Side-chain recognition between a helical minibinder and MntR

The target is the bacterial transcriptional regulator MntR: MEEKLSKSLEDYLEAILIIKKQKGEVRVKDLMSFFNYKVSSVNQAIKQLKAKELVEHESYGNIKLTEKGKNLAKQVYKKHTLLVEFLSSILQIEQNIAERDACSFEHFIHEETYRKFKKMVKFFNKNTECLKLLQKIIGEEK

The starting design is a minibinder of 66 residues: NKKEREKILEKLFEKLVKKVKRAKRYVRRGRESGSSKEQEENFLKAIREFIEIFEIFQQILEVLDQ

Backbone model:
Amino acid sequence: MEEKLSKSLEDYLEAILIIKKQKGEVRVKDLMSFFNYKVSSVNQAIKQLKAKELVEHESYGNIKLTEKGKNLAKQVYKKHTLLVEFLSSILQIEQNIAERDACSFEHFIHEETYRKFKKMVKFFNKNTECLKLLQKIIGEEK
Amino acid sequence: NKKEREKILEKLFEKLVKKVKRAKRYVRRGRESGSSKEQEENFLKAIREFIEIFEIFQQILEVLDQ
Repeated sequence: MEEKLSKSLEDYLEAILIIKKQKGEVRVKDLMSFFNYKVSSVNQAIKQLKAKELVEHESYGNIKLTEKGKNLAKQVYKKHTLLVEFLSSILQIEQNIAERDACSFEHFIHEETYRKFKKMVKFFNKNTECLKLLQKIIGEEK
Repeated sequence: NKKEREKILEKLFEKLVKKVKRAKRYVRRGRESGSSKEQEENFLKAIREFIEIFEIFQQILEVLDQ
């Protein structure tokens, strides 16, 4: 088995998973729109993902995750969604900023850290008074 | 007793405020970092601080529950 995947290729796997959930199928044009990239960049990334046996790309332009690719995409996706929820709902950061911060953070989080962070997010979702106190303290800091 | 419990809560709240300040500082440093390595170090420190903040809230609830 080969080395760790680059952040860029992990972003592609995550995007494929997201688009599949939204549209039911994934094509090169969907990835171009998702990233606002040229077709040449997307094709090169898909070629690399195919070489690593993480995606399958058929002649009709549909892109599918292999089981291996799906597992990796899910690992990145779960960390992304957790971070977006924390940053936007708990820290009250504007959604677009929260999405960008999440993309920066998600690649650094190990599984143990993810599990503890998940428990923290669940705690604040269930304990509204604690959440309000946290948000008040954050709002008073400069 | 009630007075002793209030003292414990006050200490926990002071810790909470300090940790929130540190967490915000590490997030800001991570955003402003010029290198990927420095960004990673600051973001990981921020994450660690937020986990500790969560643990302080758990302690507060334990004190209030008993």

The site is a largely helical, hydrophobic surface of MntR. The binder's first helix lies against target residues L133, I137, I138 and E141 and reaches D101. Its second helix runs from the target's F105 and F108, past F86, L91, F117 and M120, to F123 and C130. All structures and binding outcomes here come from computational prediction, not from measurement. Substitutions are always in the binder, and the residues they touch are the target's.

1. The first mutant combines F13Q and E40D. F13 rests on the target's L133 and I137, and E40 on F108. The bottom line is poorer predicted binding than the starting design. D40 still meets F108, but Q13 finds no lasting partner, and the binder's K21 leaves E141. Losing a ring from a hydrophobic patch is the likelier cost, although neither substitution is tested alone.

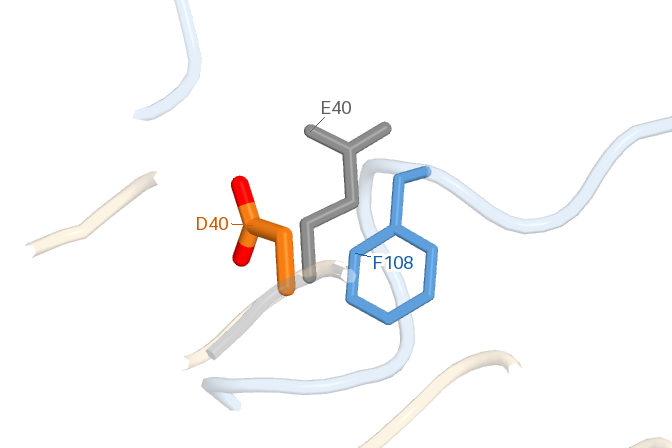
E40D beside the target's F108, with the old side chain in gray, the new one in orange and target residues in blue. Only one of the repeated predictions is pictured each time, with dashes for its possible hydrogen bonds; the text counts only contacts that most of the models share.

2. F54V shrinks a side chain that lies against the target's K119, M120 and F123. For this binder, the substitution is predicted to hinder binding. The mutant cannot be placed reliably on the target. Valine is probably too short to cover the surface that the ring spans.

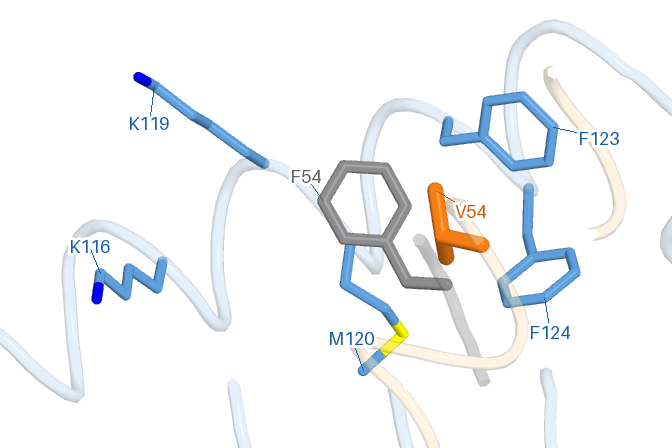
F54V among target residues K119, M120 and F123.

3. F43Y adds a hydroxyl to a ring touching the target's S104, F105 and F108, while D65Q alters a residue with no stable contact. Applied to the starting design, the pair strongly disfavors modelled binding. No dependable arrangement of the complex emerges. The hydroxyl may be hard to accommodate here, but its effect cannot be separated from that of D65Q.

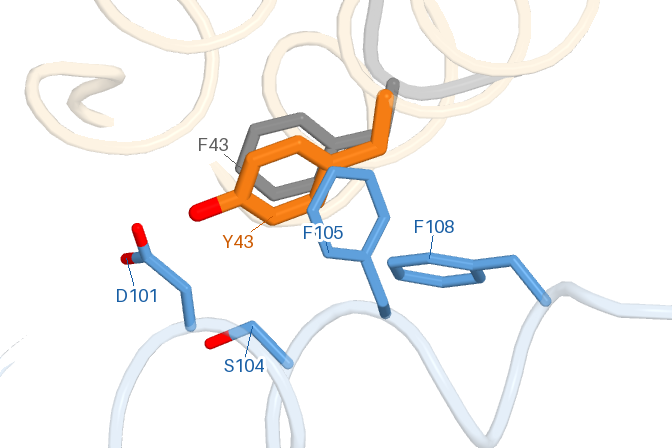
F43Y near target residues S104, F105 and F108.

4. F50I replaces the ring that meets the target's F86 and L91, and Q58L replaces a glutamine lying on F123. The mutant's predicted affinity falls sharply. Its position on the target is uncertain, so contacts offer no explanation. One possibility is that isoleucine leaves hydrophobic space unfilled.

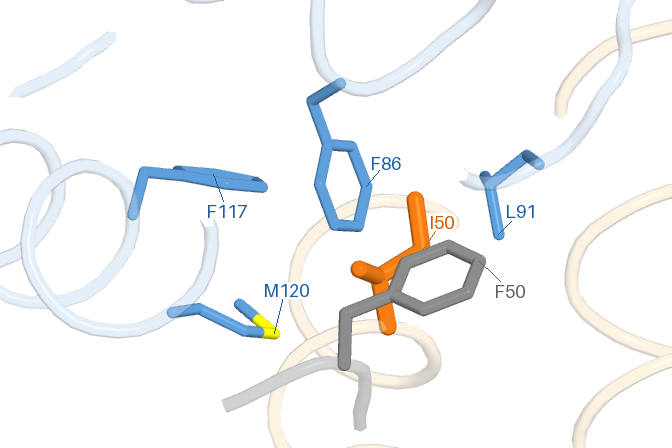
F50I with target residues F86, L91, F117 and M120.

5. V17A trims a residue that sits on the target's I137. Next to the best design so far, still the starting one, this mutant is predicted to bind worse. A17 only grazes I137, which suggests that a methyl group is too small to sustain the contact.

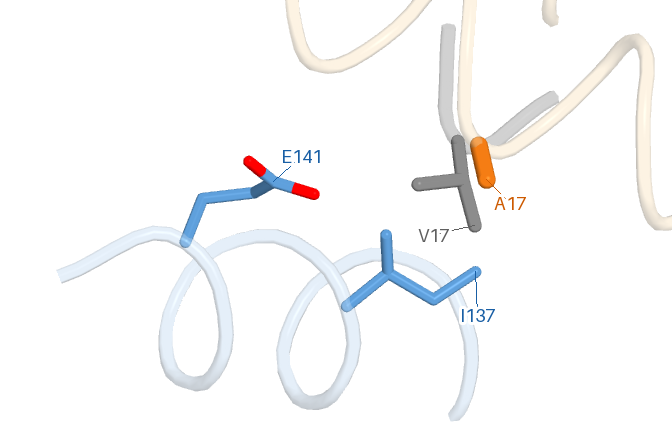
V17A beside the target's I137 and E141.

6. I47M exchanges a branched side chain, in contact with the target's I109 and F117, for a longer, more flexible one. The bottom line is a large improvement in predicted binding, and the mutant becomes the best design so far. M47 keeps both partners and adds T113. Elsewhere the binder's I51 gains F117, while L44 slips off F108. Methionine probably follows the contours of this recess better than isoleucine does.

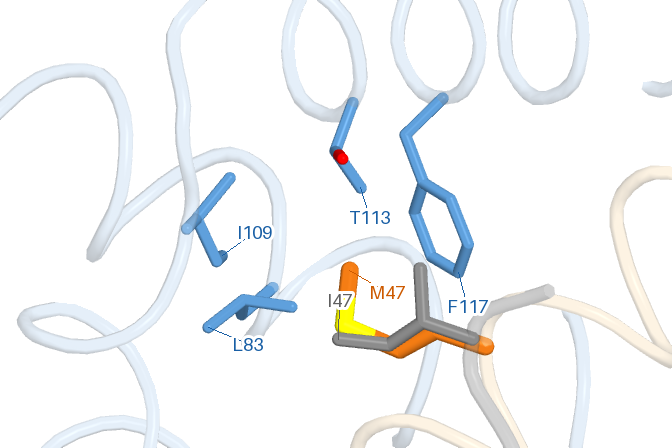
I47M among target residues I109, T113 and F117.

7. V17F enlarges the valine that touches the target's I137. For this binder, the substitution is roughly neutral in the prediction, and it is not kept. F17 meets I137, but the binder's F13 loses that contact. The ring seems to redistribute the packing without adding to it.

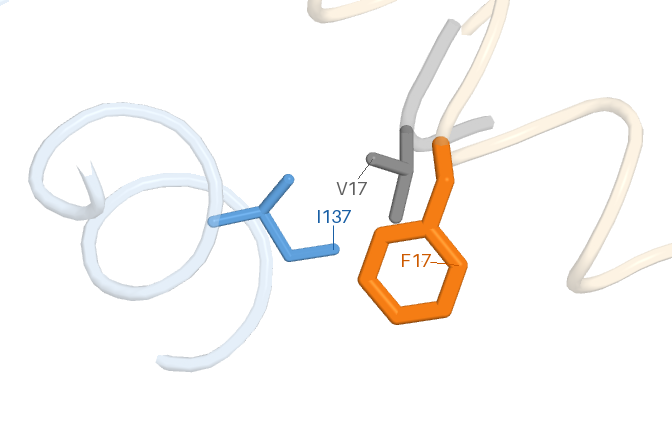
V17F against the target's I137.

8. F57Q puts an amide in place of a ring surrounded by the target's F123, F124, C130, L133 and L134. Applied to the best design so far, it strongly disfavors predicted binding. Q57 hydrogen-bonds to the backbone of C130 but loses both leucines. The binder's L16 picks up L133, and its K24 loses a salt bridge to E141. A hydrogen bond apparently cannot repay the loss of so much hydrophobic packing.

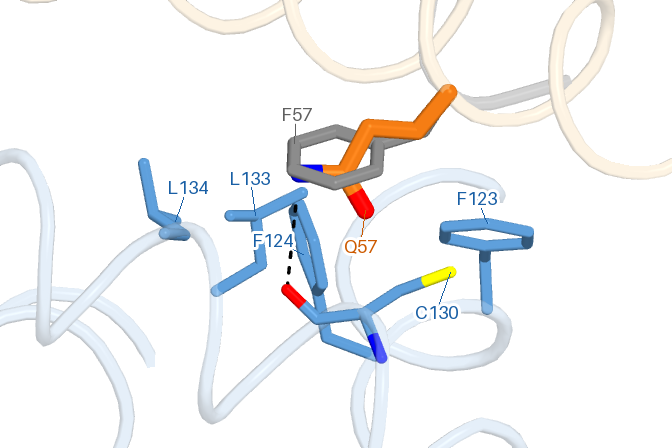
F57Q amid target residues F123, F124, C130, L133 and L134.

9. R31H replaces the arginine that forms a salt bridge with the target's D101, and F54Y modifies the ring on K119, M120 and F123. The mutant's computed affinity drops steeply. Y54 keeps its partners, whereas H31 scarcely reaches D101, and the bridge from the binder's K24 to E141 also disappears. Histidine is shorter than arginine and mostly uncharged, so lost charge pairing is a plausible cause.

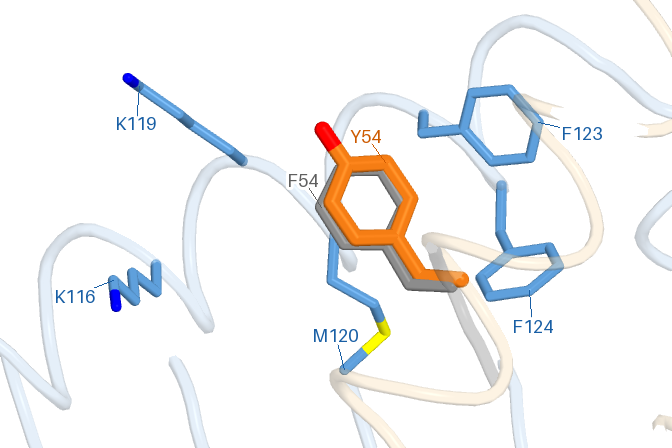
F54Y beside target residues K119, M120 and F123.

10. L16F and V17I enlarge neighboring residues that both touch the target's I137. Next to the best design so far, the mutant is predicted to bind far worse. No trustworthy binding geometry is found. Since position 17 tolerates phenylalanine, crowding at position 16 is the stronger suspect, though this remains untested.

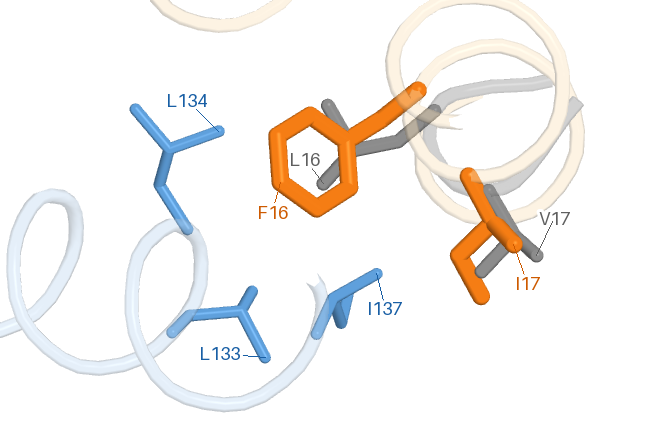
L16F and V17I near the target's L133, L134 and I137.

11. I51M alters a residue on the target's K116 and F117, and F57H alters the ring enclosed by F123, F124, C130, L133 and L134. The bottom line is much poorer predicted binding. The complex has no well-defined arrangement. Together with F57Q, the result suggests that this pocket resists polar side chains, although I51M may contribute.

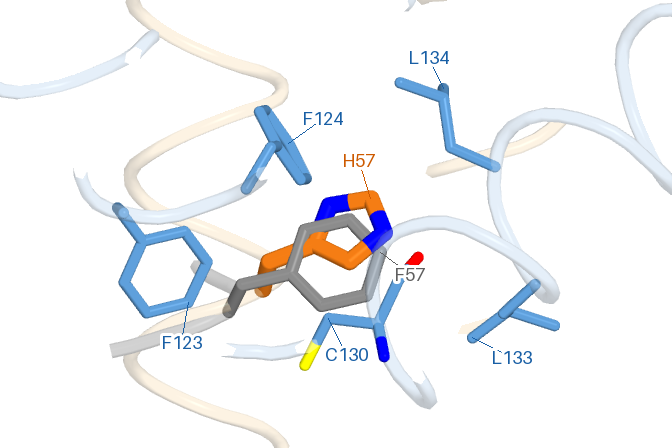
F57H with target residues F123, F124, C130, L133 and L134.

12. F43L removes a ring that, in the best design so far, contacts the target's L83 and F105. For this binder, the substitution is expected to hinder binding severely. L43 retains only F105, and the binder's F13 loses I137. Given the earlier mutant containing F43Y, the site seems to suit both the reach of phenylalanine and its nonpolar tip.

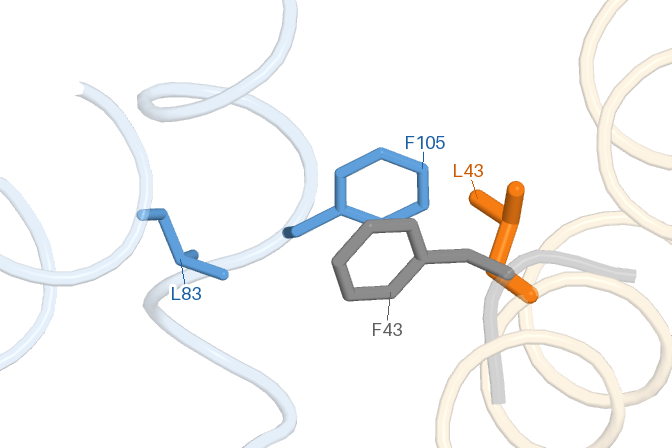
F43L beside the target's L83 and F105.

13. F50W enlarges the ring on the target's F86 and L91, while I51L reshapes the side chain on K116 and F117. Applied to the best design so far, the pair favors predicted binding, and both join M47. W50 keeps the old partners and adds F117, M120 and I138, and L51 adds M120. The binder gives up the K24 salt bridge to E141 and the Q58 contact with F123. Fuller hydrophobic packing probably outweighs these losses, but the credit cannot be divided between the substitutions.

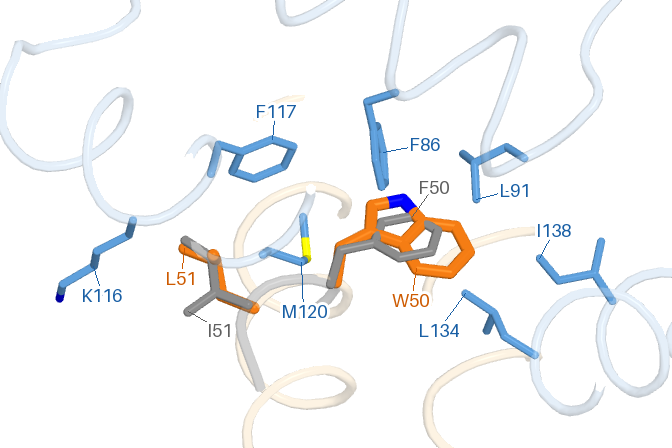
F50W and I51L among target residues F86, L91, K116, F117, M120 and I138.

14. K24Q replaces a lysine that hydrogen-bonds to the target's backbone at I138 and E141, and L61H replaces a leucine on F123 and C130. The mutant's predicted affinity is about unchanged, and neither substitution is kept. Q24 only brushes I138. H61 preserves the leucine's contacts and adds a hydrogen bond to N127, while the binder's F43 gains S104. Gains and losses may cancel, or both positions may simply be tolerant.

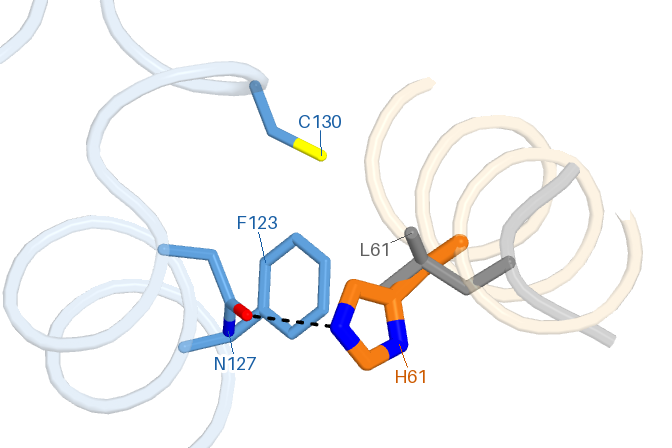
L61H near target residues F123, N127 and C130.

15. Q39Y and L44E change marginal contacts: Q39 skims the target's S104, and L44 skims F105 and F108. Next to the best design so far, the mutant is predicted to bind about equally well, and it is set aside. Y39 settles on S104 and F105, while E44 has no lasting contact. These peripheral positions may contribute little.

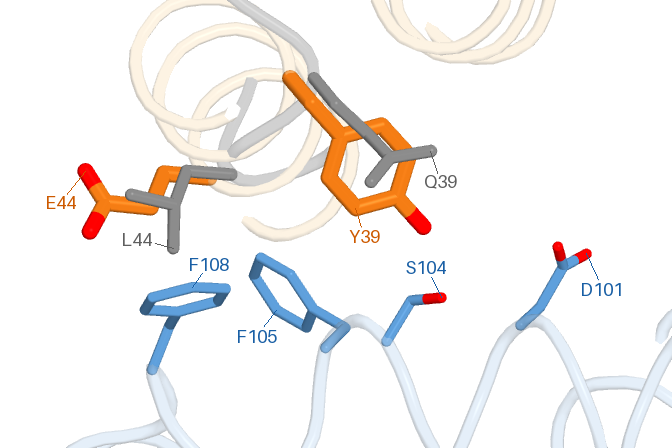
Q39Y and L44E near the target's S104, F105 and F108.

16. E40L changes the glutamate on the target's F108, and L51V shortens the leucine on K116, F117 and M120. The bottom line is poorer modelled binding. L40 adds F105, and the binder's F43 and Q58 regain L83 and F123 respectively, but V51 no longer reaches M120. That gap may matter more than the added contacts, though the pair leaves the cause unresolved.

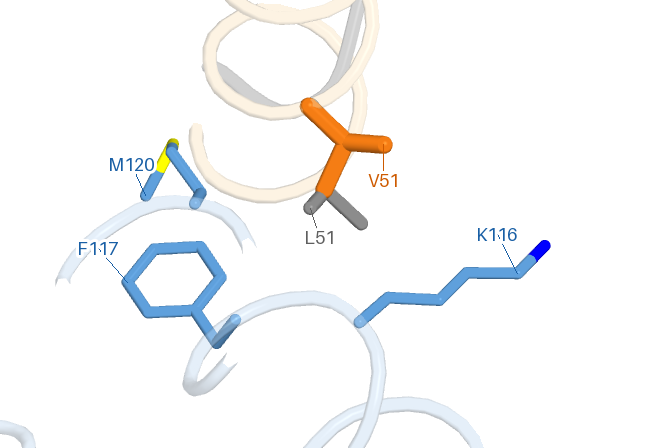
L51V with target residues K116, F117 and M120.

17. L44V alters the residue that skims the target's F105 and F108, and L51E puts a charge against K116, F117 and M120. For this binder, the pair is predicted to hinder binding. V44 makes no persistent contact. E51 forms a salt bridge with K116 but abandons F117 and M120. As with valine at position 51, lost hydrophobic coverage is the likely cost, and the new ion pair does not appear to offset it.

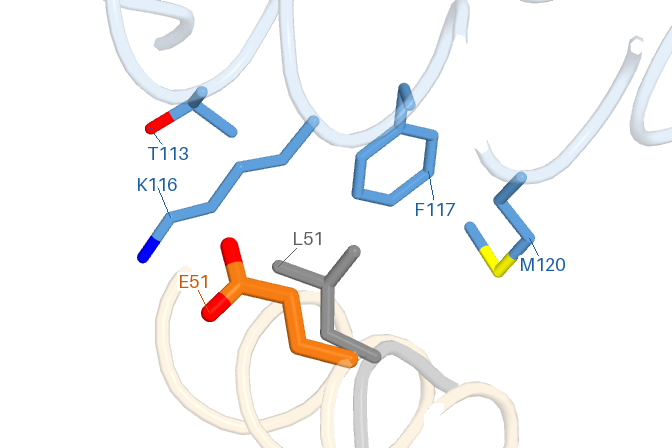
L51E among target residues K116, F117 and M120.

18. L16A trims a leucine on the target's I137, and V27M lengthens a valine that has no regular contact. Applied to the best design so far, the pair favors predicted binding, and both are carried forward. A16 only grazes I137, and M27 lightly touches L87, L91, I93 and D101. The binder's R31 now packs against D101 as well as pairing with its charge, and Q58 regains F123. The helices may seat better, but such light contacts do not clearly explain the gain or assign it to either substitution.

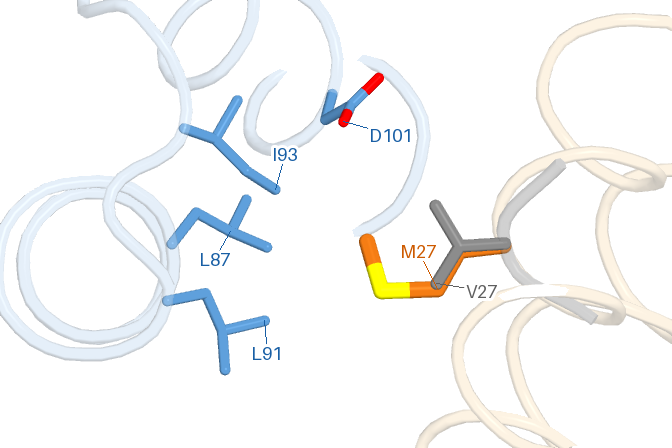
V27M near target residues L87, L91, I93 and D101.

19. F54Y is now tried alone, on the ring that meets the target's K119, M120 and F123. The mutant's predicted affinity is essentially maintained, and F54 stays. Y54 keeps the same partners, so the hydroxyl appears to be tolerated. This points to R31H as the main liability in mutant 9, although the surrounding design has since changed.

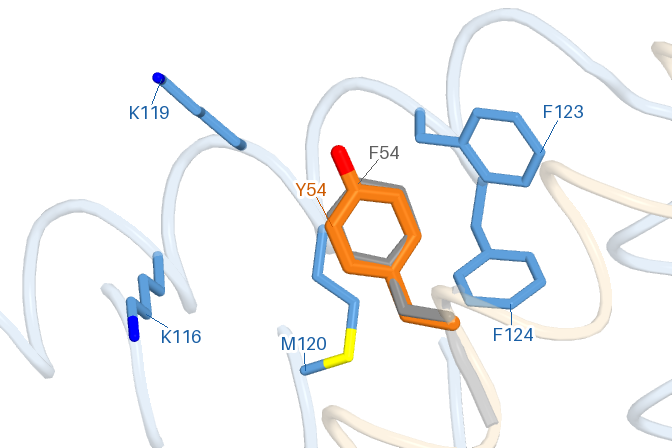
F54Y against target residues K119, M120 and F123.

The best design overall is mutant 18, which carries L16A, V27M, I47M, F50W and I51L. Its interface is modelled with confidence, and it is predicted to bind far better than the starting design.

Its sequence is: NKKEREKILEKLFEKAVKKVKRAKRYMRRGRESGSSKEQEENFLKAMREWLEIFEIFQQILEVLDQ

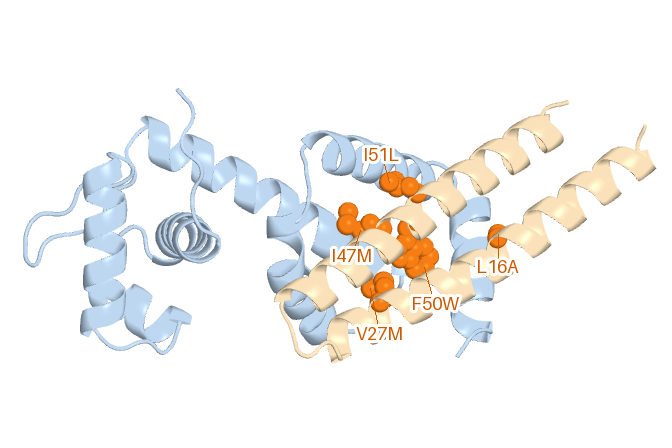
The final complex, with the target in pale blue, the binder in pale orange and side chains that differ from the start as orange spheres.

For MntR, the predictions favor a broad hydrophobic face on the binder's second helix. They favor phenylalanine at position 43 against the target's F105, and flexible methionine at 47 against I109, T113 and F117. Tryptophan at 50 and leucine at 51 are favored as a pair, covering F86, L91, F117 and M120. Position 54 suits an aromatic ring, either phenylalanine or tyrosine, and position 57 suits phenylalanine in the pocket lined by F123, F124 and L134.

On the first helix, the predictions support a hydrophobic residue larger than alanine at 17 and the pairing of A16 with M27. Less directly, they support keeping F13 on the target's L133 and I137, and R31 opposite D101. Binder positions 24, 39, 44 and 61 appear more permissive, though they are varied only in pairs. The changes to avoid are shrinking the central rings and trading hydrophobic coverage for polar groups, even when these form a new hydrogen bond or salt bridge.